# Side-chain changes in a minibinder against a polysaccharide deacetylase

The target is a polysaccharide deacetylase from Candidatus Methanoperedens nitroreducens.

Target sequence: MSLDFTLTKFRALCSAIAQHYPTLTLAEYFEDAELPDRFAMMRHDIDRRAGSALGTARVEREFGIRATYYFRMNGSVFRPELIKEIEGMGHEVGYHYEVLGKAKES

Starting binder sequence: MSYEVIVIPEDDGYRVEVRTPDGEERVYRRPTEKAAIRFALRLARENGVSLFLVDRVERDPRYRLLFR

All structures and changes in binding described here are predictions, not measurements.

## N47H + L53A + L66M

In the starting binder, the first baseline, loop residue N47 hydrogen-bonds to the backbone of target D47. Strand residue L53 packs against target Y21 and A40, and helical L66 against target A16, I17 and Y21. How does changing all three fare?

Prediction: The candidate ranks far lower. H47 only grazes target D45, A53 keeps Y21 alone, and M66 has no stable contact. The lost hydrogen bond and thinner packing may both contribute.

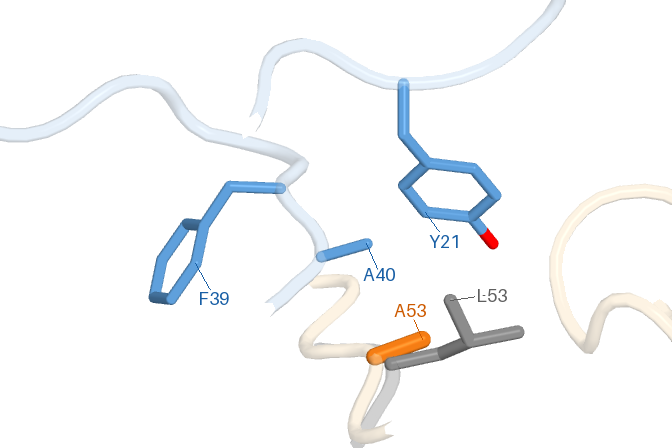
L53A near target Y21, F39 and A40, with the old side chain gray, the new one orange and target residues blue. In every panel, a dashed line is a polar contact in that particular model; the text goes by what most predictions agree on, which may be fewer bonds.

## Y63E + L66R

Binder Y63 and L66, in the second helix, both lie against target Y21, and L66 also meets A16 and I17. What happens when both become charged?

Prediction: The pair is predicted to be neutral and is not kept. Neither new residue holds a contact, but binder P61 and R64 gain backbone hydrogen bonds to target Y21 and H20, respectively, which may compensate.

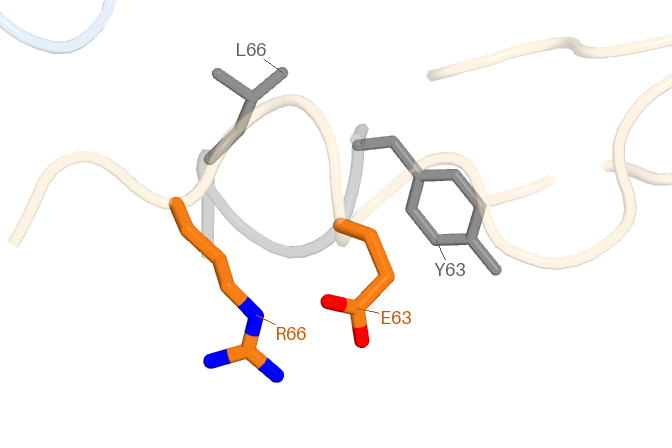
L66R and Y63E, with the old binder overlaid on the new pose.

## L41W + E46R + R56Q

Binder L41, in the first helix, packs against target L26, F30 and R43. In the loops, E46 brushes target D45, while R56 rests on target L35 and D37. How do these replacements compare?

Prediction: They rank far worse, and the pose shifts. W41 trades F30 for target Y70, R46 makes no lasting contact, Q56 loses L35, and binder V57 leaves D37. Tryptophan may be too bulky here, though its effect is not isolated.

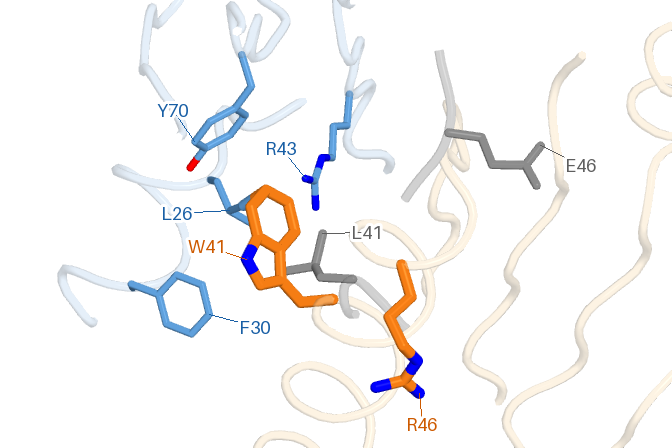
L41W and E46R near target L26, F30, R43 and Y70.

## G48S + R62L

Binder G48 forms a backbone hydrogen bond with target D45. Helical R62 packs on target H20, close to the like-charged target R38. What follows from serine and leucine here?

Prediction: The changes are predicted to diminish binding. S48 keeps the backbone bond, while L62 only skims H20 and R38. Lost packing, or a loop that needs glycine's flexibility, may outweigh any relief of repulsion.

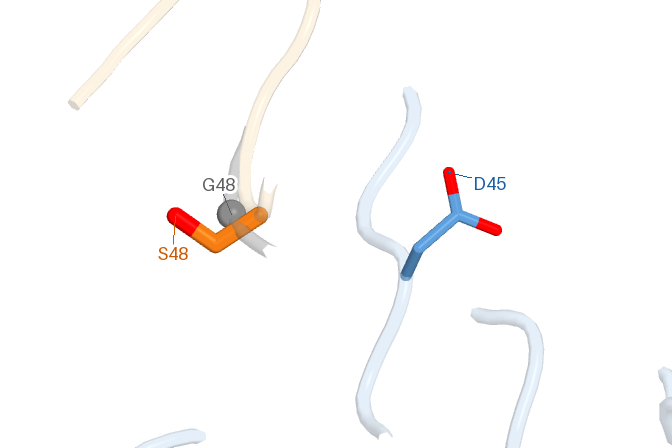
G48S beside target D45.

## E33R + V49N

Binder E33, in the first helix, hydrogen-bonds to and packs on target Y29. Strand residue V49 sits against target F10, M42 and H44. Where does this candidate rank?

Prediction: It ranks far lower. Both new side chains make only glancing contact, and binder K34 loses target Y29 and F30. The strand slips, with binder L51 and L53 now pairing with target R43 and M41. Polar asparagine probably suits valine's largely nonpolar site poorly, although E33R could also drive the shift.

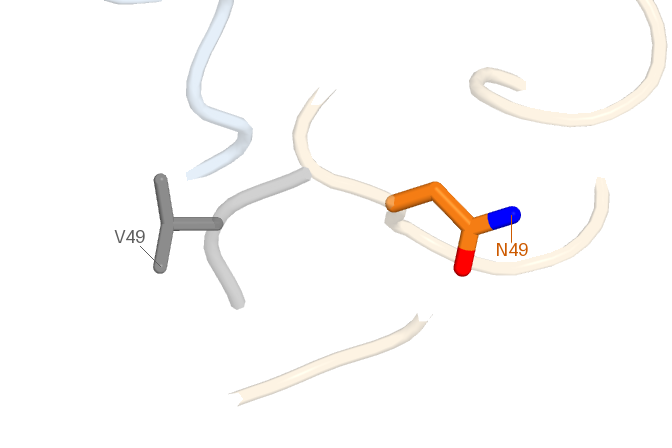
V49N, with the old binder superimposed on the new pose.

## K34H + R45D + G48L

Binder K34 packs on target Y29 and F30 and forms a salt bridge with target D32. Loop residue R45 grazes target R43, and G48 bonds to the backbone of target D45. What do these changes do?

Prediction: They are predicted to be strongly deleterious. H34 retains only Y29, and the binder's new aspartate lies near target D45, where repulsion is likely. L48 keeps the backbone bond but might strain the loop.

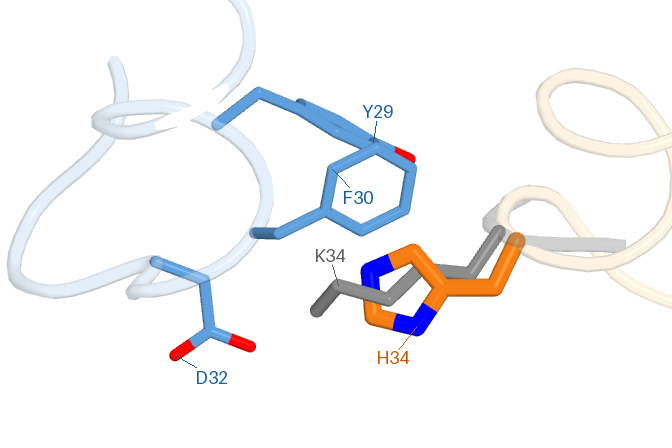
K34H near target Y29, F30 and D32.

## L41Y + N47R

Binder L41 nestles among target L26, F30 and R43, and N47 hydrogen-bonds to target D47. How do larger residues fare?

Prediction: The pair ranks far worse. Y41 hydrogen-bonds to R43 but loses F30, as tryptophan did, and R47 loses D47, as histidine did. An aromatic ring may fit position 41 poorly, but the two effects cannot be separated.

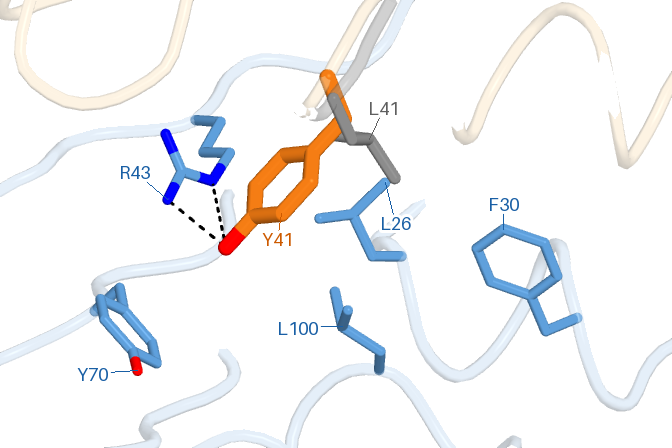
L41Y with target L26, F30, R43, Y70 and L100.

## R38I + R56L + D60S

Binder R38, in the first helix, packs on target F30. In a loop, binder R56 contacts target L35 and D37, and D60 forms a salt bridge with target R38. What is the effect of removing these charges?

Prediction: The candidate ranks far lower, and no reliable pose emerges. Losing the salt bridge and the arginines' long packing surfaces could matter, but there are no new contacts to test that idea.

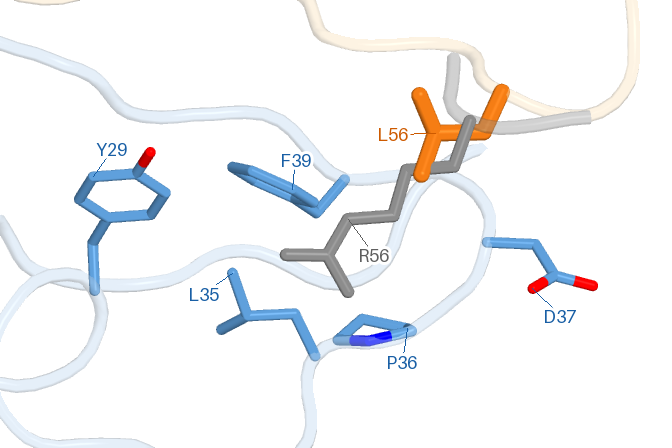
R56L with target Y29, L35, P36, D37 and F39.

## A44T + L53V

Binder A44, late in the first helix, makes a backbone hydrogen bond to target R43. L53 packs on target Y21 and A40. How do two beta-branched residues compare?

Prediction: They are predicted to boost binding, and this candidate becomes the baseline. T44 keeps the backbone bond and adds side-chain hydrogen bonding to R43. V53 touches only Y21, as alanine did, but valine favors strands. Either feature could explain the gain.

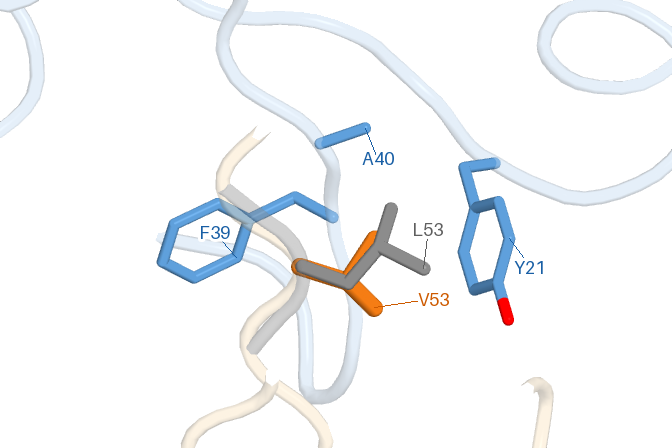
L53V near target Y21, F39 and A40.

## V49L + S50D

In the new baseline's strand, V49 packs on target M42 and H44, and S50 bonds to target R43 through both backbone and side chain. What do leucine and aspartate bring?

Prediction: The candidate ranks lower. L49 reaches target F10 and D50 forms a salt bridge with R43, but binder F52 loses its packing on R43. That loss, or aspartate's low strand propensity, may outweigh the added contacts.

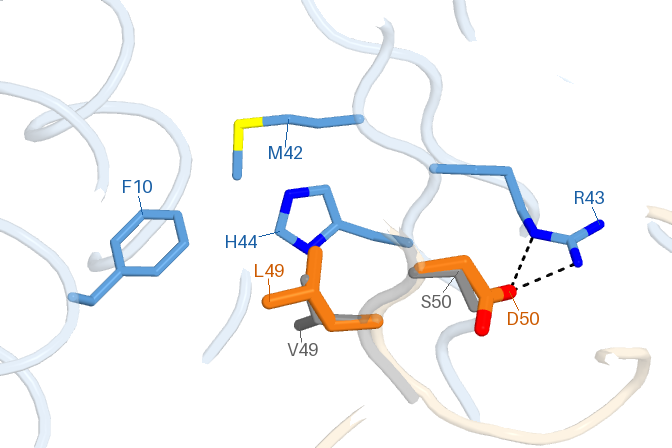
V49L and S50D with target F10, M42, R43 and H44.

## E33M + L51M + D55G

Binder E33 hydrogen-bonds to target Y29. In the strand, L51 packs on target I17 and M42, and D55 forms a salt bridge with target R38. How does this combination fare?

Prediction: It is predicted to diminish binding sharply, and its placement is uncertain. Glycine removes the salt bridge and may loosen the strand, though either methionine could share responsibility.

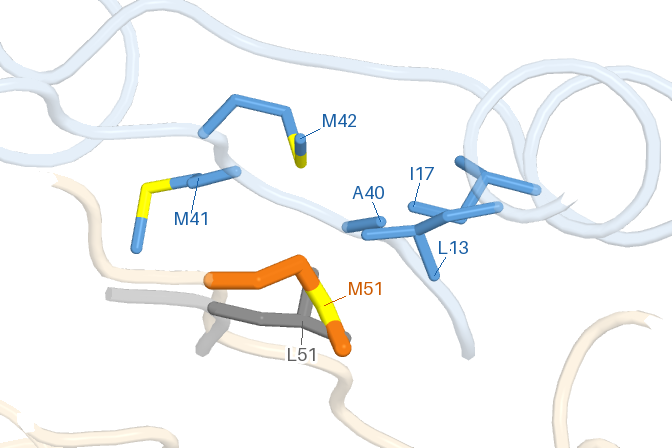
L51M with target L13, I17, A40, M41 and M42.

## E46K + R64Q

Binder E46 has a backbone hydrogen bond to target D45 and a salt bridge with target R72. R64, in the second helix, has no regular partner. What happens when their charges change?

Prediction: The ranking is about level, so the baseline stays. K46 only brushes target D45 and D47, Q64 remains free, and binder N47 regains its bond to D47. The salt bridge appears dispensable.

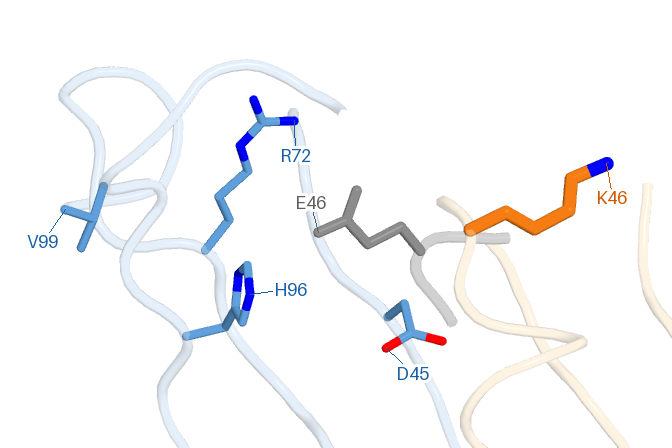
E46K near target D45, R72, H96 and V99.

## Y3W + I37V + E46G

Binder Y3, in the first strand, has no stable target contact. Helical I37 packs on target Y29, F30 and M41, and E46 engages target D45 and R72. Where do these changes rank?

Prediction: They rank higher and are carried into the baseline. W3 stays off the interface, V37 keeps only Y29, and G46 keeps the backbone bond to D45, while binder L66 gains target H20. The contacts do not readily explain the improvement; glycine may ease the loop's turn.

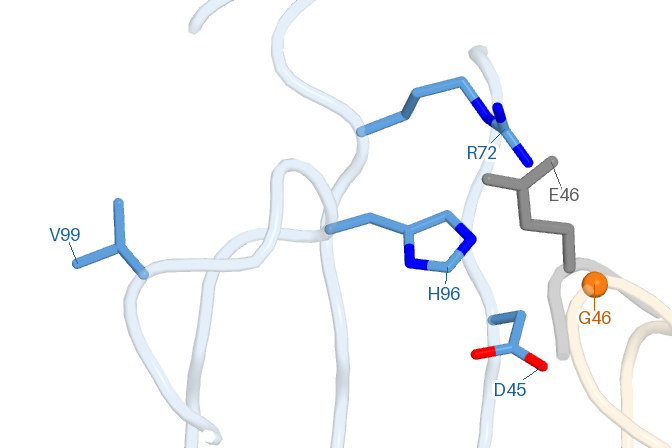
E46G near target D45, R72, H96 and V99.

## E33A + L51K + F52Q

Binder E33 bonds to target Y29, L51 rests on target I17 and M42, and F52 packs on target M41 and R43. What follows when all three are replaced?

Prediction: The candidate ranks far worse, with no trustworthy pose. Putting lysine and glutamine in place of hydrophobic residues at the strand's center is a plausible cause, alongside the loss of E33's hydrogen bond.

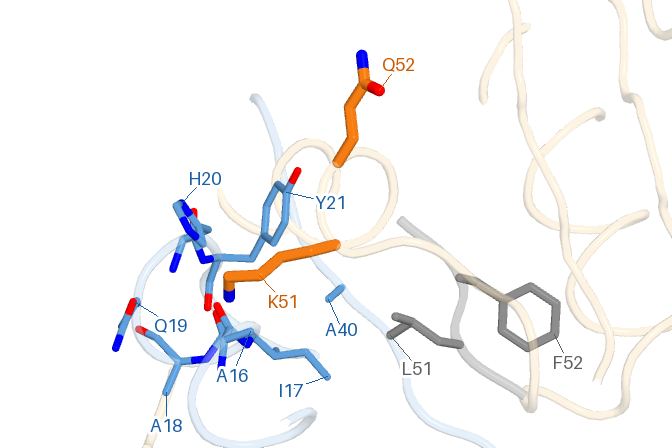
L51K and F52Q overlaid on the earlier pose, with target residues A16 through Y21 and A40.

## V37I + T44A + R45E

Binder V37 touches target Y29, T44 hydrogen-bonds to target R43, and R45 now packs on target H96. What results from two reversions and a charge reversal?

Prediction: The set is predicted to be deleterious. I37 recovers target F30 and M41, but A44 loses R43 and E45 loses H96. The missing threonine bond may be responsible, as may an acid near target D45.

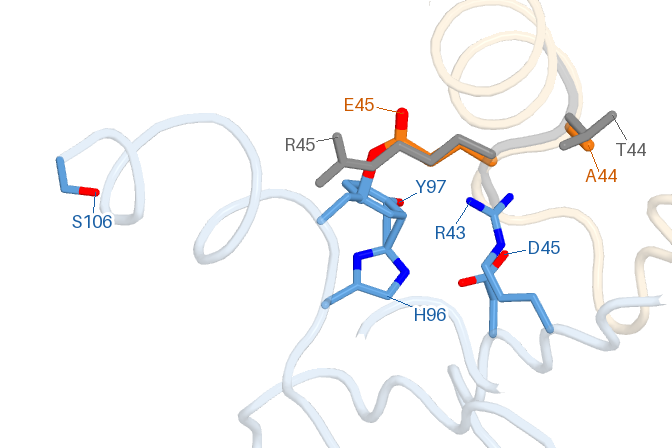
R45E and T44A with target R43, D45, H96, Y97 and S106.

## R45K + S50T

Binder R45 leans on target H96, and S50 pairs with the backbone of target R43. How do these conservative changes compare?

Prediction: They are predicted to be neutral and are not adopted. K45 gives up H96 and binder F67 leaves target L13, while T50 adds a side-chain hydrogen bond to R43. Gains and losses may cancel.

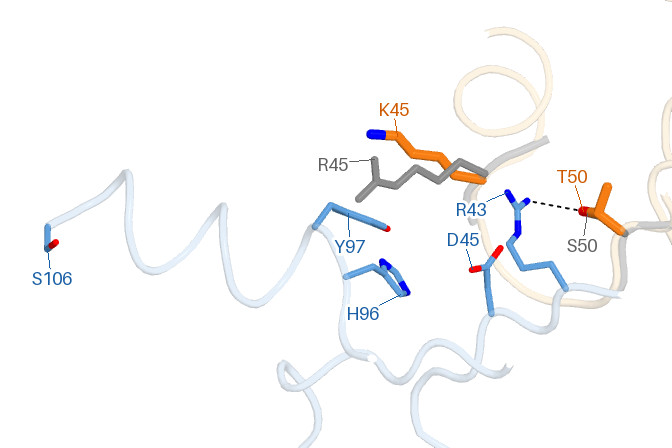
R45K and S50T with target R43, D45, H96, Y97 and S106.

## L66D + F67L

In the second helix, binder L66 packs on target A16 and H20, and F67 on target L13 and I17. What do aspartate and leucine do here?

Prediction: The candidate ranks about the same, leaving the baseline unchanged. D66 has no persistent contact and L67 only grazes L13, suggesting that this helix's packing contributes little.

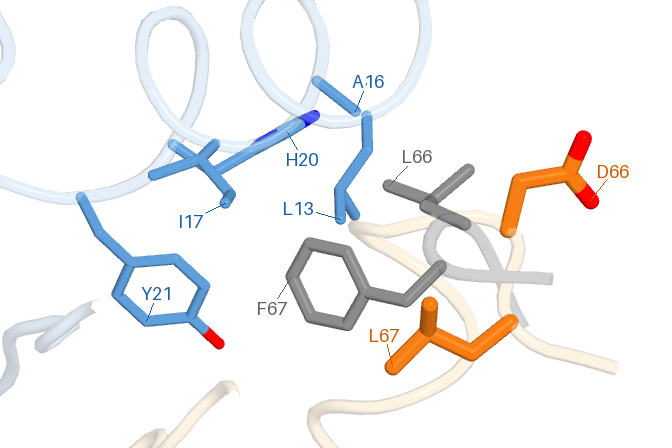
F67L and L66D near target L13, A16, I17, H20 and Y21.

## The resulting design

The best design carries Y3W + I37V + A44T + E46G + L53V. It ranks higher than the start, and its interface is predicted with confidence.

Final binder sequence: MSWEVIVIPEDDGYRVEVRTPDGEERVYRRPTEKAAVRFALRLTRGNGVSLFVVDRVERDPRYRLLFR

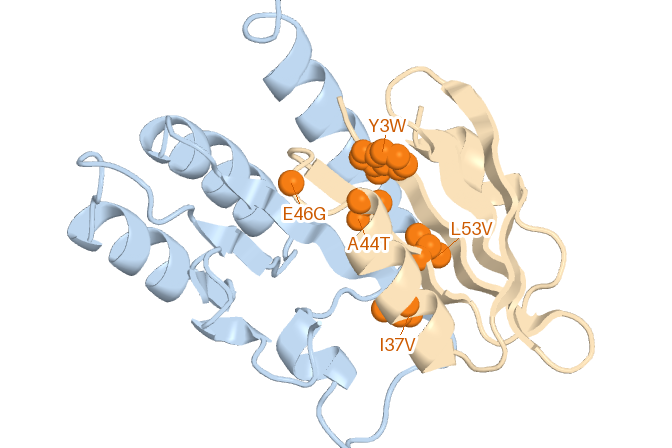
The final complex, with the target pale blue, the binder pale orange and side chains that differ from the start as orange spheres.

## What this target wants

Because changes were tested in groups, preferences at single positions remain inferences. The predictions favor a binder strand whose backbone pairs with target F39, M41 and R43, flanked by bonds to target D37 and D45. On that strand, they favor compact V49 against target H44, hydrophobic L51 on I17 and M42, aromatic F52 on M41 and R43, V53 on Y21, and acidic D55 beside target R38. Serine or threonine suits position 50.

In the binder's first helix, they favor E33, K34, R38 and aliphatic L41 across target Y29, F30 and L26, with T44 hydrogen-bonding to R43. The following loop does best with a basic residue at 45, glycine at 46 and 48, and N47 retained. Positions 63, 64, 66 and 67 appear more tolerant.

The predictions disfavor aromatic rings at binder position 41, acids at 45, polar replacements at 49, 51 and 52, and removing the charges at 33, 38, 55, 56 and 60.